Designing a nanobody against a LysR family regulator

Our target is a LysR family transcriptional regulator from Xenorhabdus griffiniae, and the sequence we use may represent just one of its domains. The starting binder is a nanobody of 120 residues that finds no dependable position on the target when the pair is modelled. Every structure and every statement about binding here comes from computation rather than experiment.

Target sequence: QYSLKIVNFMLSHINGVVMILSKKINHFFSVVECGSFKNASKRIHISPPALCKSISDIEEILEVKLFNRSNKGATLTAQGENLYKYLLPIRDNVESIRSRFLQSKKKKNLK

Starting nanobody: QVQLQESGGGLVQAGGSLRLSCAASGSISSIFYSGWYRQAPGKQRELLASITSGGSTYYADSVKDRFTISRDNAKNTVYLQINSLKPEDTAVYYCNSAILLSSGRIRHYWGQGTQVTVSS

Here is the predicted structure of the unmutated complex.
Amino acid sequence: QYSLKIVNFMLSHINGVVMILSKKINHFFSVVECGSFKNASKRIHISPPALCKSISDIEEILEVKLFNRSNKGATLTAQGENLYKYLLPIRDNVESIRSRFLQSKKKKNLK
Amino acid sequence: QVQLQESGGGLVQAGGSLRLSCAASGSISSIFYSGWYRQAPGKQRELLASITSGGSTYYADSVKDRFTISRDNAKNTVYLQINSLKPEDTAVYYCNSAILLSSGRIRHYWGQGTQVTVSS
Repeated sequence: QYSLKIVNFMLSHINGVVMILSKKINHFFSVVECGSFKNASKRIHISPPALCKSISDIEEILEVKLFNRSNKGATLTAQGENLYKYLLPIRDNVESIRSRFLQSKKKKNLK
Repeated sequence: QVQLQESGGGLVQAGGSLRLSCAASGSISSIFYSGWYRQAPGKQRELLASITSGGSTYYADSVKDRFTISRDNAKNTVYLQINSLKPEDTAVYYCNSAILLSSGRIRHYWGQGTQVTVSS
């Protein structure tokens, strides 16, 4: 059964707060994919302190640590791995949906 | 036990092209993310391109329009087509993948790298 924190996180997807949480979730993915806060901040064009704040905000909401941080980079904690695993199919579905609409636009434009 | 193996590097003249491959082997359930990086001597590793399992791609500005990333899920292989090569593209090229293991754990793996050398 989902914890109350996860249920509340999911309910926030229904409200206008979803856009703000989506940005923070994208920041999480960027740190995971780039392997460091420094490289992720460069890719998404925000300062490293802002990126750290964004991740800390997620950690505060979920009351977990998501990364082990060091000078050599950022690796996922066990809870970070769980979050990544649970969120990735959702991101992939969103990306797939967007791709379907872009494909539909291309077919329309070619006519 | 998972291994990533890059191939396709080599010596090429400026203006030339190479196709790099990154084949994943082992007890893999699925590959969620793959990225291509490069590292020149004395420099930090730089992300060039990435592709997600959903098909979304990213390209660094320095290589946009010259590099193309793609994947073949049947072969567990990710490709990087690198065109219009310049001497400043000389580096060791690495792939990195976020992989769901058969055990249910998610791990990032790096390949050993393939050298690309572009002569003028």

Residues are numbered sequentially along each chain, without an antibody numbering scheme, and the nanobody's binding loops are called CDR1, CDR2 and CDR3. In each round, a script makes a mutation in the parent sequence, meaning the best design so far, and we compare the variant with that parent.

Round 1 makes F32L in CDR1, which is predicted to stabilize the complex. The nanobody now settles into a defined pose, with L32 against target Y84. Leucine offers a flexible, nonpolar surface that suits the face of a tyrosine ring. Since there is no trustworthy earlier pose, we cannot say why phenylalanine does less well. F32L enters the parent sequence.

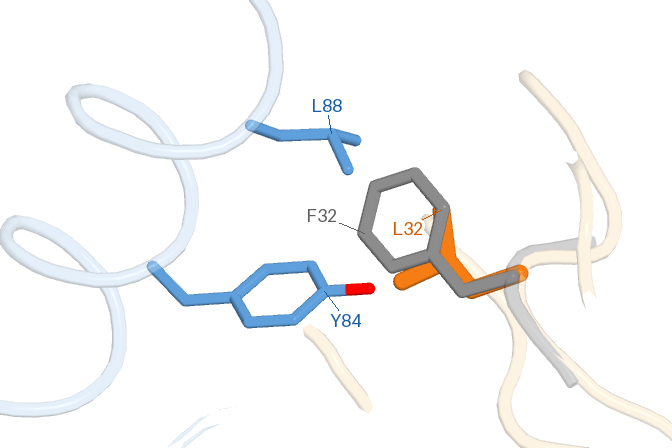
F32L near target Y84 and L88, with the old binder laid onto the new pose; in the close-ups, the old side chain is gray, the new one orange and the target's residues blue. Throughout, dashed lines are the polar contacts of just the one model drawn; the text follows the consensus of the predictions, so the two can differ.

In round 2 we try H108Y in CDR3, and the predicted effect is negative. The histidine lies against target G35 and hydrogen bonds to the backbone at V32, E33 and G35. Tyrosine merely rests on V32, and binder Y33 also loses touch with target C34 and R43. The compact histidine ring probably places polar atoms where the longer tyrosine cannot. We keep H108.

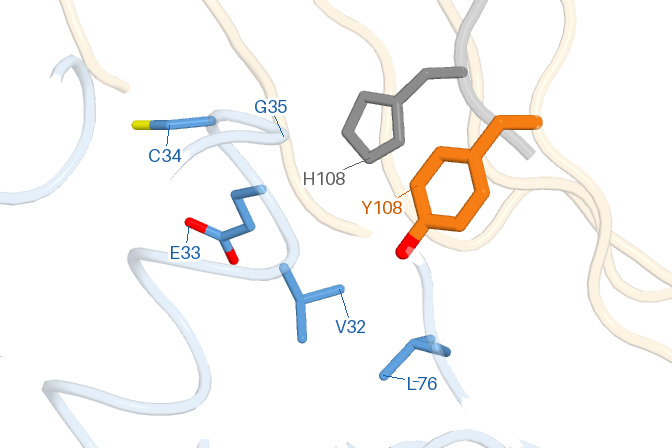
H108Y beside target V32, E33, C34, G35 and L76.

Round 3 tests I106Q, also in CDR3. It is predicted to destabilize the complex severely. The parent's isoleucine nestles against target L76 and Y84, whereas the glutamine variant has no reliable pose. A polar amide is plausibly a poor partner for these largely nonpolar side chains, and the mutation is dropped.

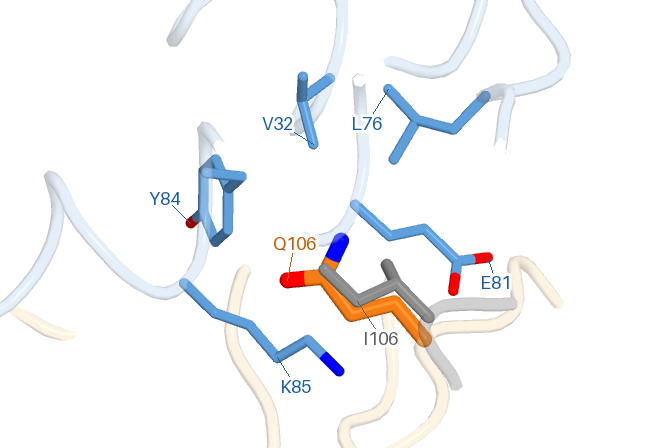
I106Q laid onto the parent's pose, with target V32, L76, E81, Y84 and K85.

For I106L, in round 4, the predicted effect is strongly negative. The contacts with target L76 and Y84 again give way to an uncertain placement. Leucine has the same atoms as isoleucine but branches one carbon farther from the backbone, so nonpolar character alone appears insufficient here. The parent sequence stands.

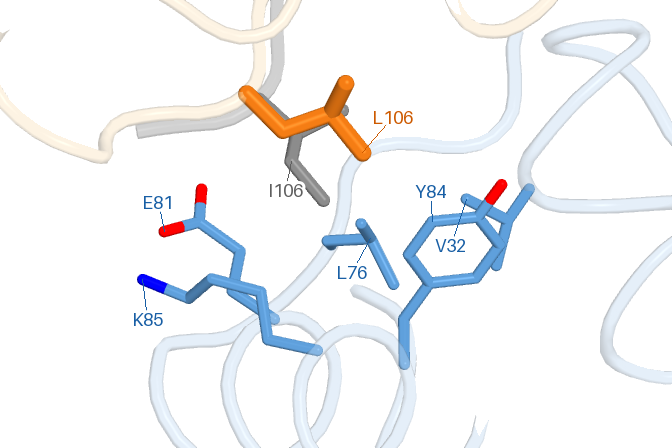
I106L on the parent's pose, among target V32, L76, E81, Y84 and K85.

Round 5 brings I106M, and a large destabilization is predicted. Methionine is nonpolar and flexible, yet the model cannot place this variant with any certainty. Glutamine, leucine and methionine all lack isoleucine's branch next to the backbone, which may shape the loop or fit the surface of target L76 and Y84. We retain I106.

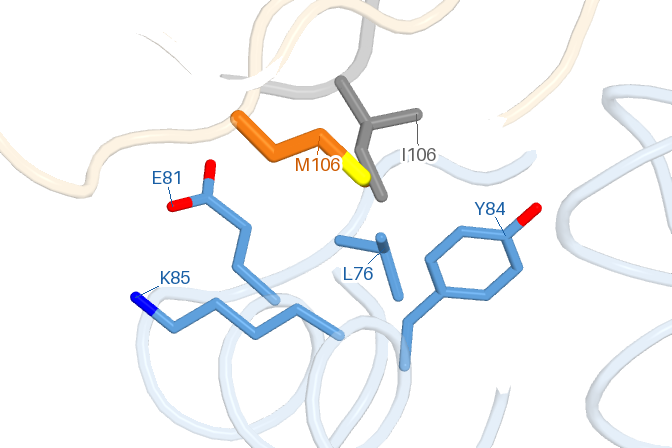
I106M with target L76, E81, Y84 and K85.

G104F, the CDR3 mutation of round 6, is predicted to destabilize the complex. Both glycine and phenylalanine hydrogen bond to target K85 through their backbone, and the ring adds no steady contact. Meanwhile, binder Y33 loses its packing on target R43, binder R105 on target E81, and binder H108 on target G35. Glycine may allow a loop shape that a bulky residue disturbs, and it stays.

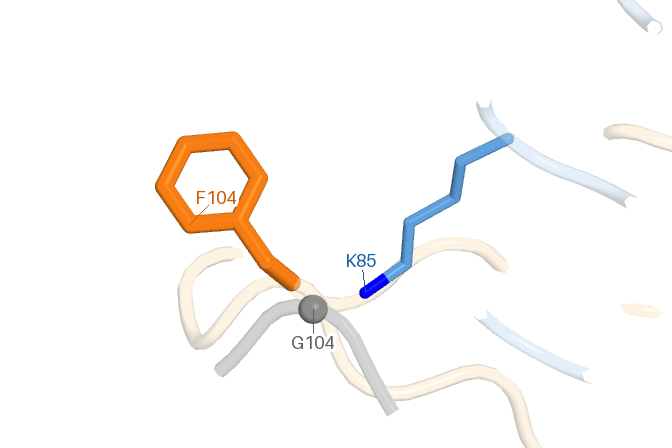
G104F next to target K85.

Round 7 moves to CDR2 with Y58D, whose predicted effect is negative. Tyrosine leans on target R43, and so does aspartate, but no salt bridge forms despite the opposite charges. Binder Y33 also slips off target C34. The broad ring may support the arginine better than a short carboxylate does, a reminder that matching charges helps only if the geometry permits. The parent keeps Y58.

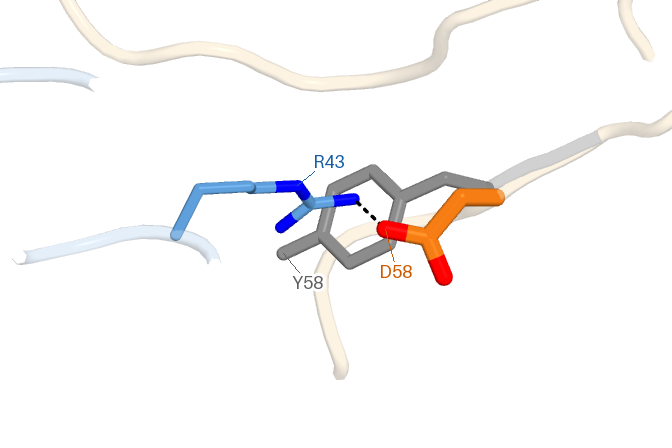
Y58D and target R43, with the old binder laid onto the new pose.

In round 8, Y33L in CDR1 is predicted to destabilize the complex greatly. The tyrosine reaches across target E33, C34 and R43, while the leucine variant cannot be placed reliably. Leucine has less reach and no polar tip, either of which could matter on this charged patch. The mutation is discarded.

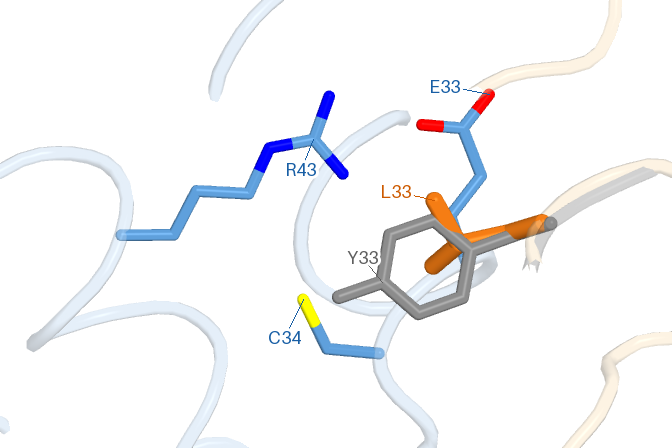
Y33L laid onto the parent's pose, facing target E33, C34 and R43.

Round 9 introduces A98N in CDR3, and the predicted effect is positive. Alanine only grazes target V32 and E33. Asparagine packs against V32 and Y84 and hydrogen bonds to both, reaching V32 at its backbone. A small amide seems well suited to filling this gap while pairing with the polar groups that line it.

The wider interface shifts too. Binder T52 meets target L88, and binder T52 and S56 hydrogen bond to target D92. In exchange, binder Y33 leaves target C34 and R43, and binder Y58 leaves R43. The predicted gain may therefore owe something to this rearrangement. A98N joins F32L in the parent sequence.

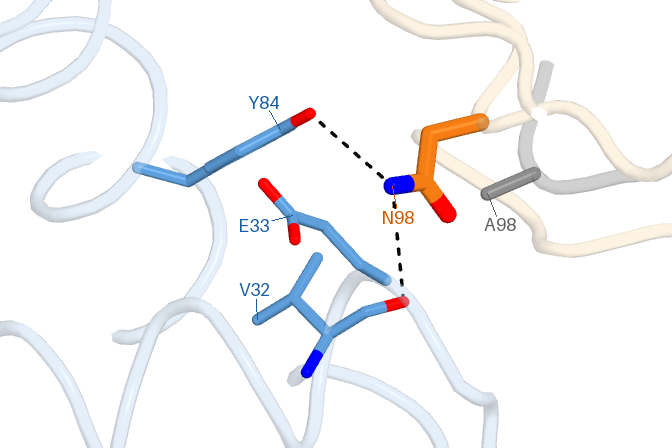
A98N with target V32, E33 and Y84.

Round 10 returns to CDR1 with L32Y, which is predicted to stabilize the complex. Where leucine touches only target Y84, tyrosine spreads over Y84, K85 and L88 on the same helix. That broader contact apparently outweighs the loss of the hydrogen bond from binder N98 to target Y84. The starting phenylalanine also has a ring, so the hydroxyl may matter, although it has no identified partner and the two were tested in different backgrounds. Y32 is carried forward.

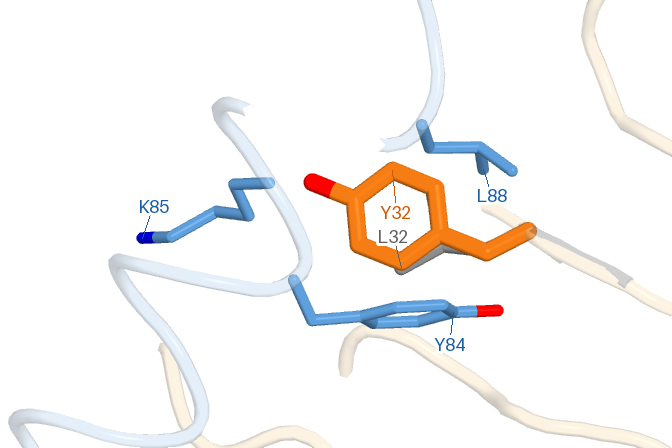
L32Y alongside target Y84, K85 and L88.

With Y33F in round 11, the predicted effect is strongly negative. Either ring packs against target E33, and the only contact lost is the hydrogen bond from binder H108 to that residue's backbone. The contacts do not fully explain so large a change. Still, both phenylalanine and leucine lack the tyrosine hydroxyl, which suggests that it helps organize this polar region. We keep Y33.

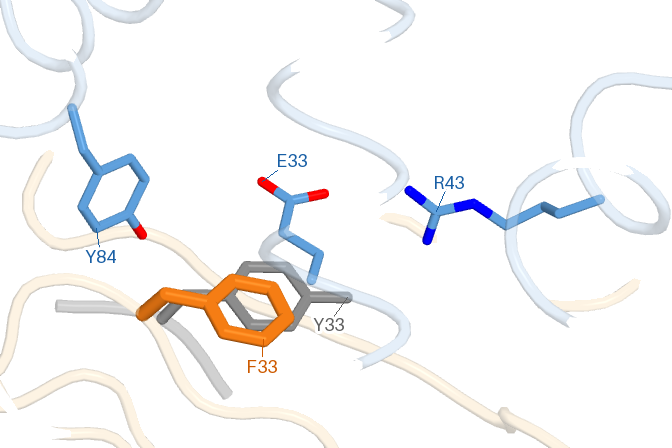
Y33F near target E33, R43 and Y84.

Round 12 tests R105L in CDR3, and the complex is predicted to be much less stable. Arginine lies along target E81 and forms a salt bridge with it. Leucine cannot pair with that negative charge, a likely reason why the variant has no settled pose. It is set aside.

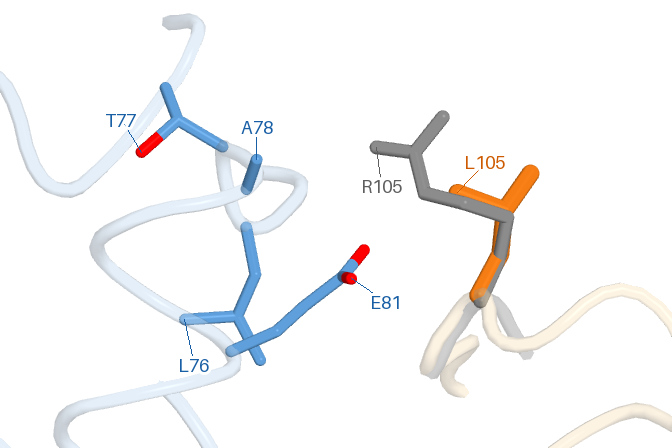
R105L laid onto the parent's pose, with target L76, T77, A78 and E81.

R105W follows in round 13 and is predicted to destabilize the complex sharply. Tryptophan supplies bulk and a hydrogen bond donor, but the arginine's grip on target E81 is again replaced by an uncertain pose. Both substitutes are neutral, which points to the positive charge as the important feature. R105 remains.

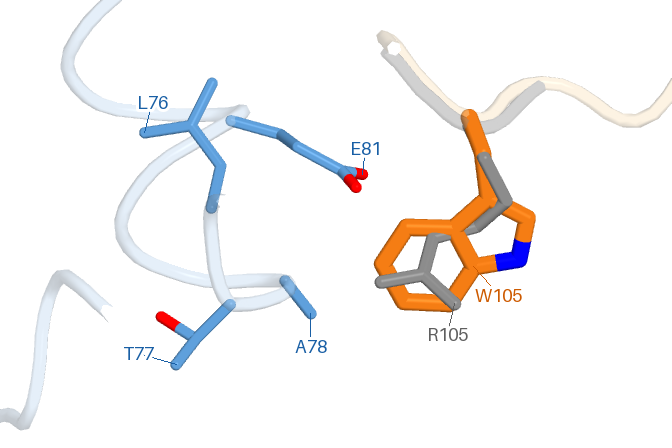
R105W on the parent's pose, near target L76, T77, A78 and E81.

Round 14 makes S56V in CDR2, with a positive predicted effect. Serine hydrogen bonds to target D92, while valine packs against D92 and E95. Acidic side chains contain nonpolar carbons too, and a compact valine can plausibly rest on these. Binder T52 gains packing on target D92, and binder R107 gains a hydrogen bond to the backbone of target L76. Binder G54 gives up its backbone hydrogen bond to D92, and binder R105 its packing on target E81. The parent sequence now carries Y32, V56 and N98.

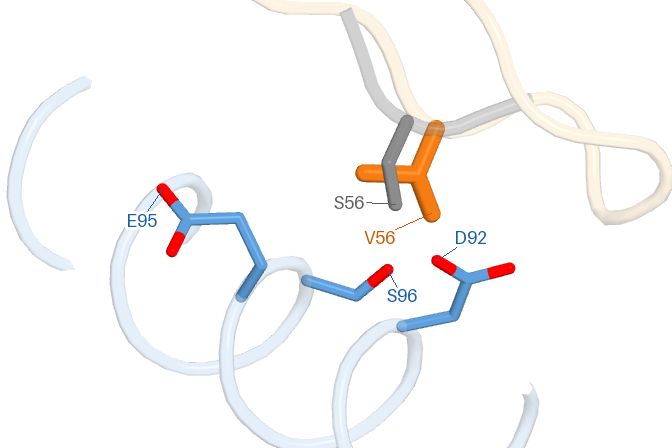
S56V beside target D92, E95 and S96.

V56R, in round 15, is predicted to destabilize the complex. Arginine keeps the contact with target E95 but loses D92, and it forms a salt bridge with neither. Over in CDR3, binder R107 loses its packing on target T75 and its hydrogen bond to the L76 backbone. The long side chain may sit less snugly than valine and nudge the whole nanobody. We keep V56.

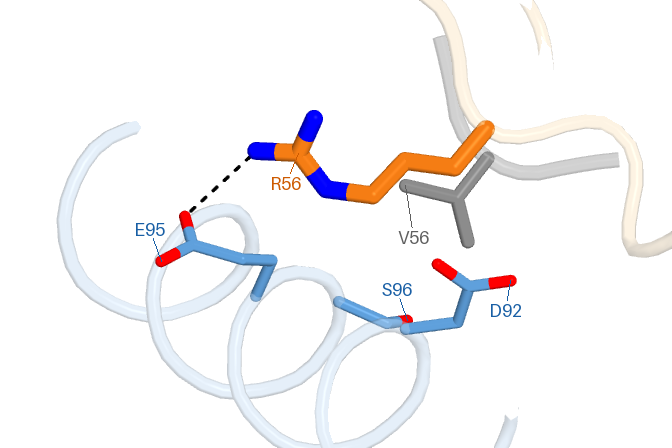
V56R with target D92, E95 and S96.

Round 16 tries S102R in CDR3, and the predicted effect is essentially neutral. Neither serine nor arginine makes a lasting contact with the target, which probably explains why so different a side chain is tolerated. Binder G54 regains its backbone hydrogen bond to target D92 without a clear predicted benefit. The parent sequence is unchanged.

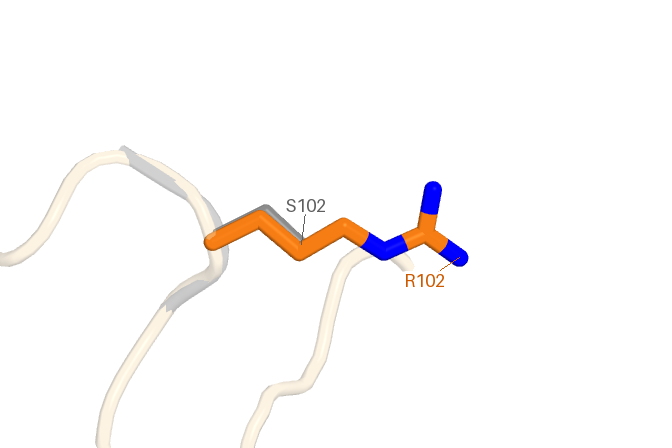
S102R, with no target residue close enough to be drawn.

In round 17 we make N98Y, for which the predicted effect is strongly negative. The parent's asparagine fits against target V32 and Y84 and hydrogen bonds to the V32 backbone. With tyrosine, no dependable pose emerges, probably because the ring is too large for that space. The variant is left behind.

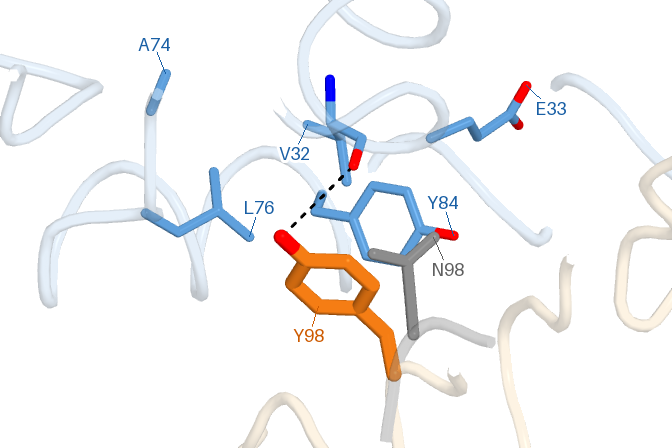
N98Y among target V32, E33, A74, L76 and Y84.

N98G is the mutation of round 18, and it is predicted to destabilize the complex heavily. Glycine has no side chain to reproduce asparagine's packing or its bond to the backbone of target V32, and the pose becomes uncertain. Alanine did support a pose in earlier parents, so glycine's extra flexibility may add to the problem. N98 stays.

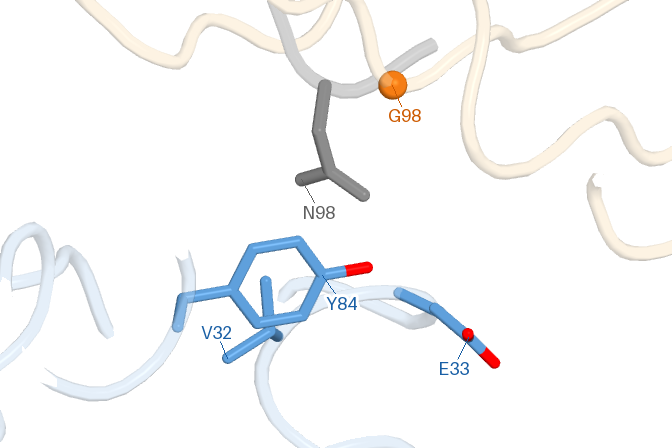
N98G with target V32, E33 and Y84.

Round 19 tests I106V, and a large loss of stability is predicted. In the current parent, isoleucine packs against target L76, E81, Y84 and K85, and its backbone hydrogen bonds to E81. Valine still meets L76, E81 and Y84, but loses K85 and the hydrogen bond. Binder R107 also lets go of target T75 and L76, and binder H108 stops packing on target C34. Valine shares isoleucine's branching but is one carbon shorter, so the site seems to need both the branch and the length. We keep I106.

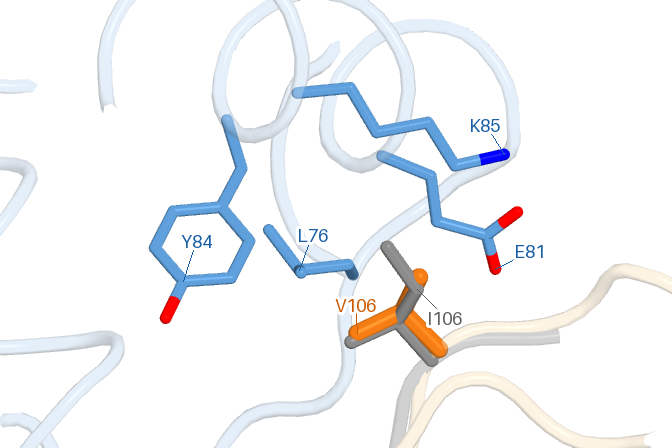
I106V against target L76, E81, Y84 and K85.

The best design overall is the one from round 14, which differs from the start by F32Y+S56V+A98N. It has a well-defined modelled interface and is predicted to form a far more stable complex than the starting nanobody.

Final nanobody: QVQLQESGGGLVQAGGSLRLSCAASGSISSIYYSGWYRQAPGKQRELLASITSGGVTYYADSVKDRFTISRDNAKNTVYLQINSLKPEDTAVYYCNSNILLSSGRIRHYWGQGTQVTVSS

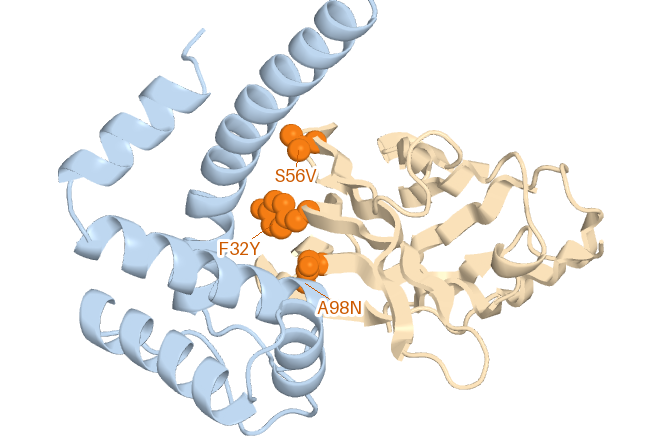
The whole final complex, with the target in pale blue, the binder in pale orange and the side chains that differ from the start as orange spheres.

What does this target want from a binder? Around target L76 and the helix bearing E81, Y84, K85 and L88, the predictions favor closely fitted side chains. Binder position 106 calls for isoleucine, and position 32 does best with tyrosine among the residues tried. Target E81 forms salt bridges with binder R105 and R107, and the predictions favor keeping the positive charge at 105. R107 also holds target T75 and L76, though it is never mutated.

Along target V32 to G35, the predictions favor polar groups that can reach the backbone: a small amide at binder position 98 and histidine at 108, with the untested binder N96 also bonding to target E33. Binder position 33 does best with tyrosine, hydroxyl included. At target D92 and E95, a compact valine is preferred at binder position 56, beside the hydrogen bond from binder T52 to D92. Glycine at binder position 104 and tyrosine at 58 are worth retaining, while 102 tolerates arginine with no predicted gain.

The predictions argue against large rings at binder positions 98, 104 and 108, against glycine at 98, and against adding a charge simply because the opposite charge lies nearby. They also warn against assuming that a conservative swap is safe: moving a branch or removing a carbon at 106, or deleting the hydroxyl at 33, carries a large predicted cost.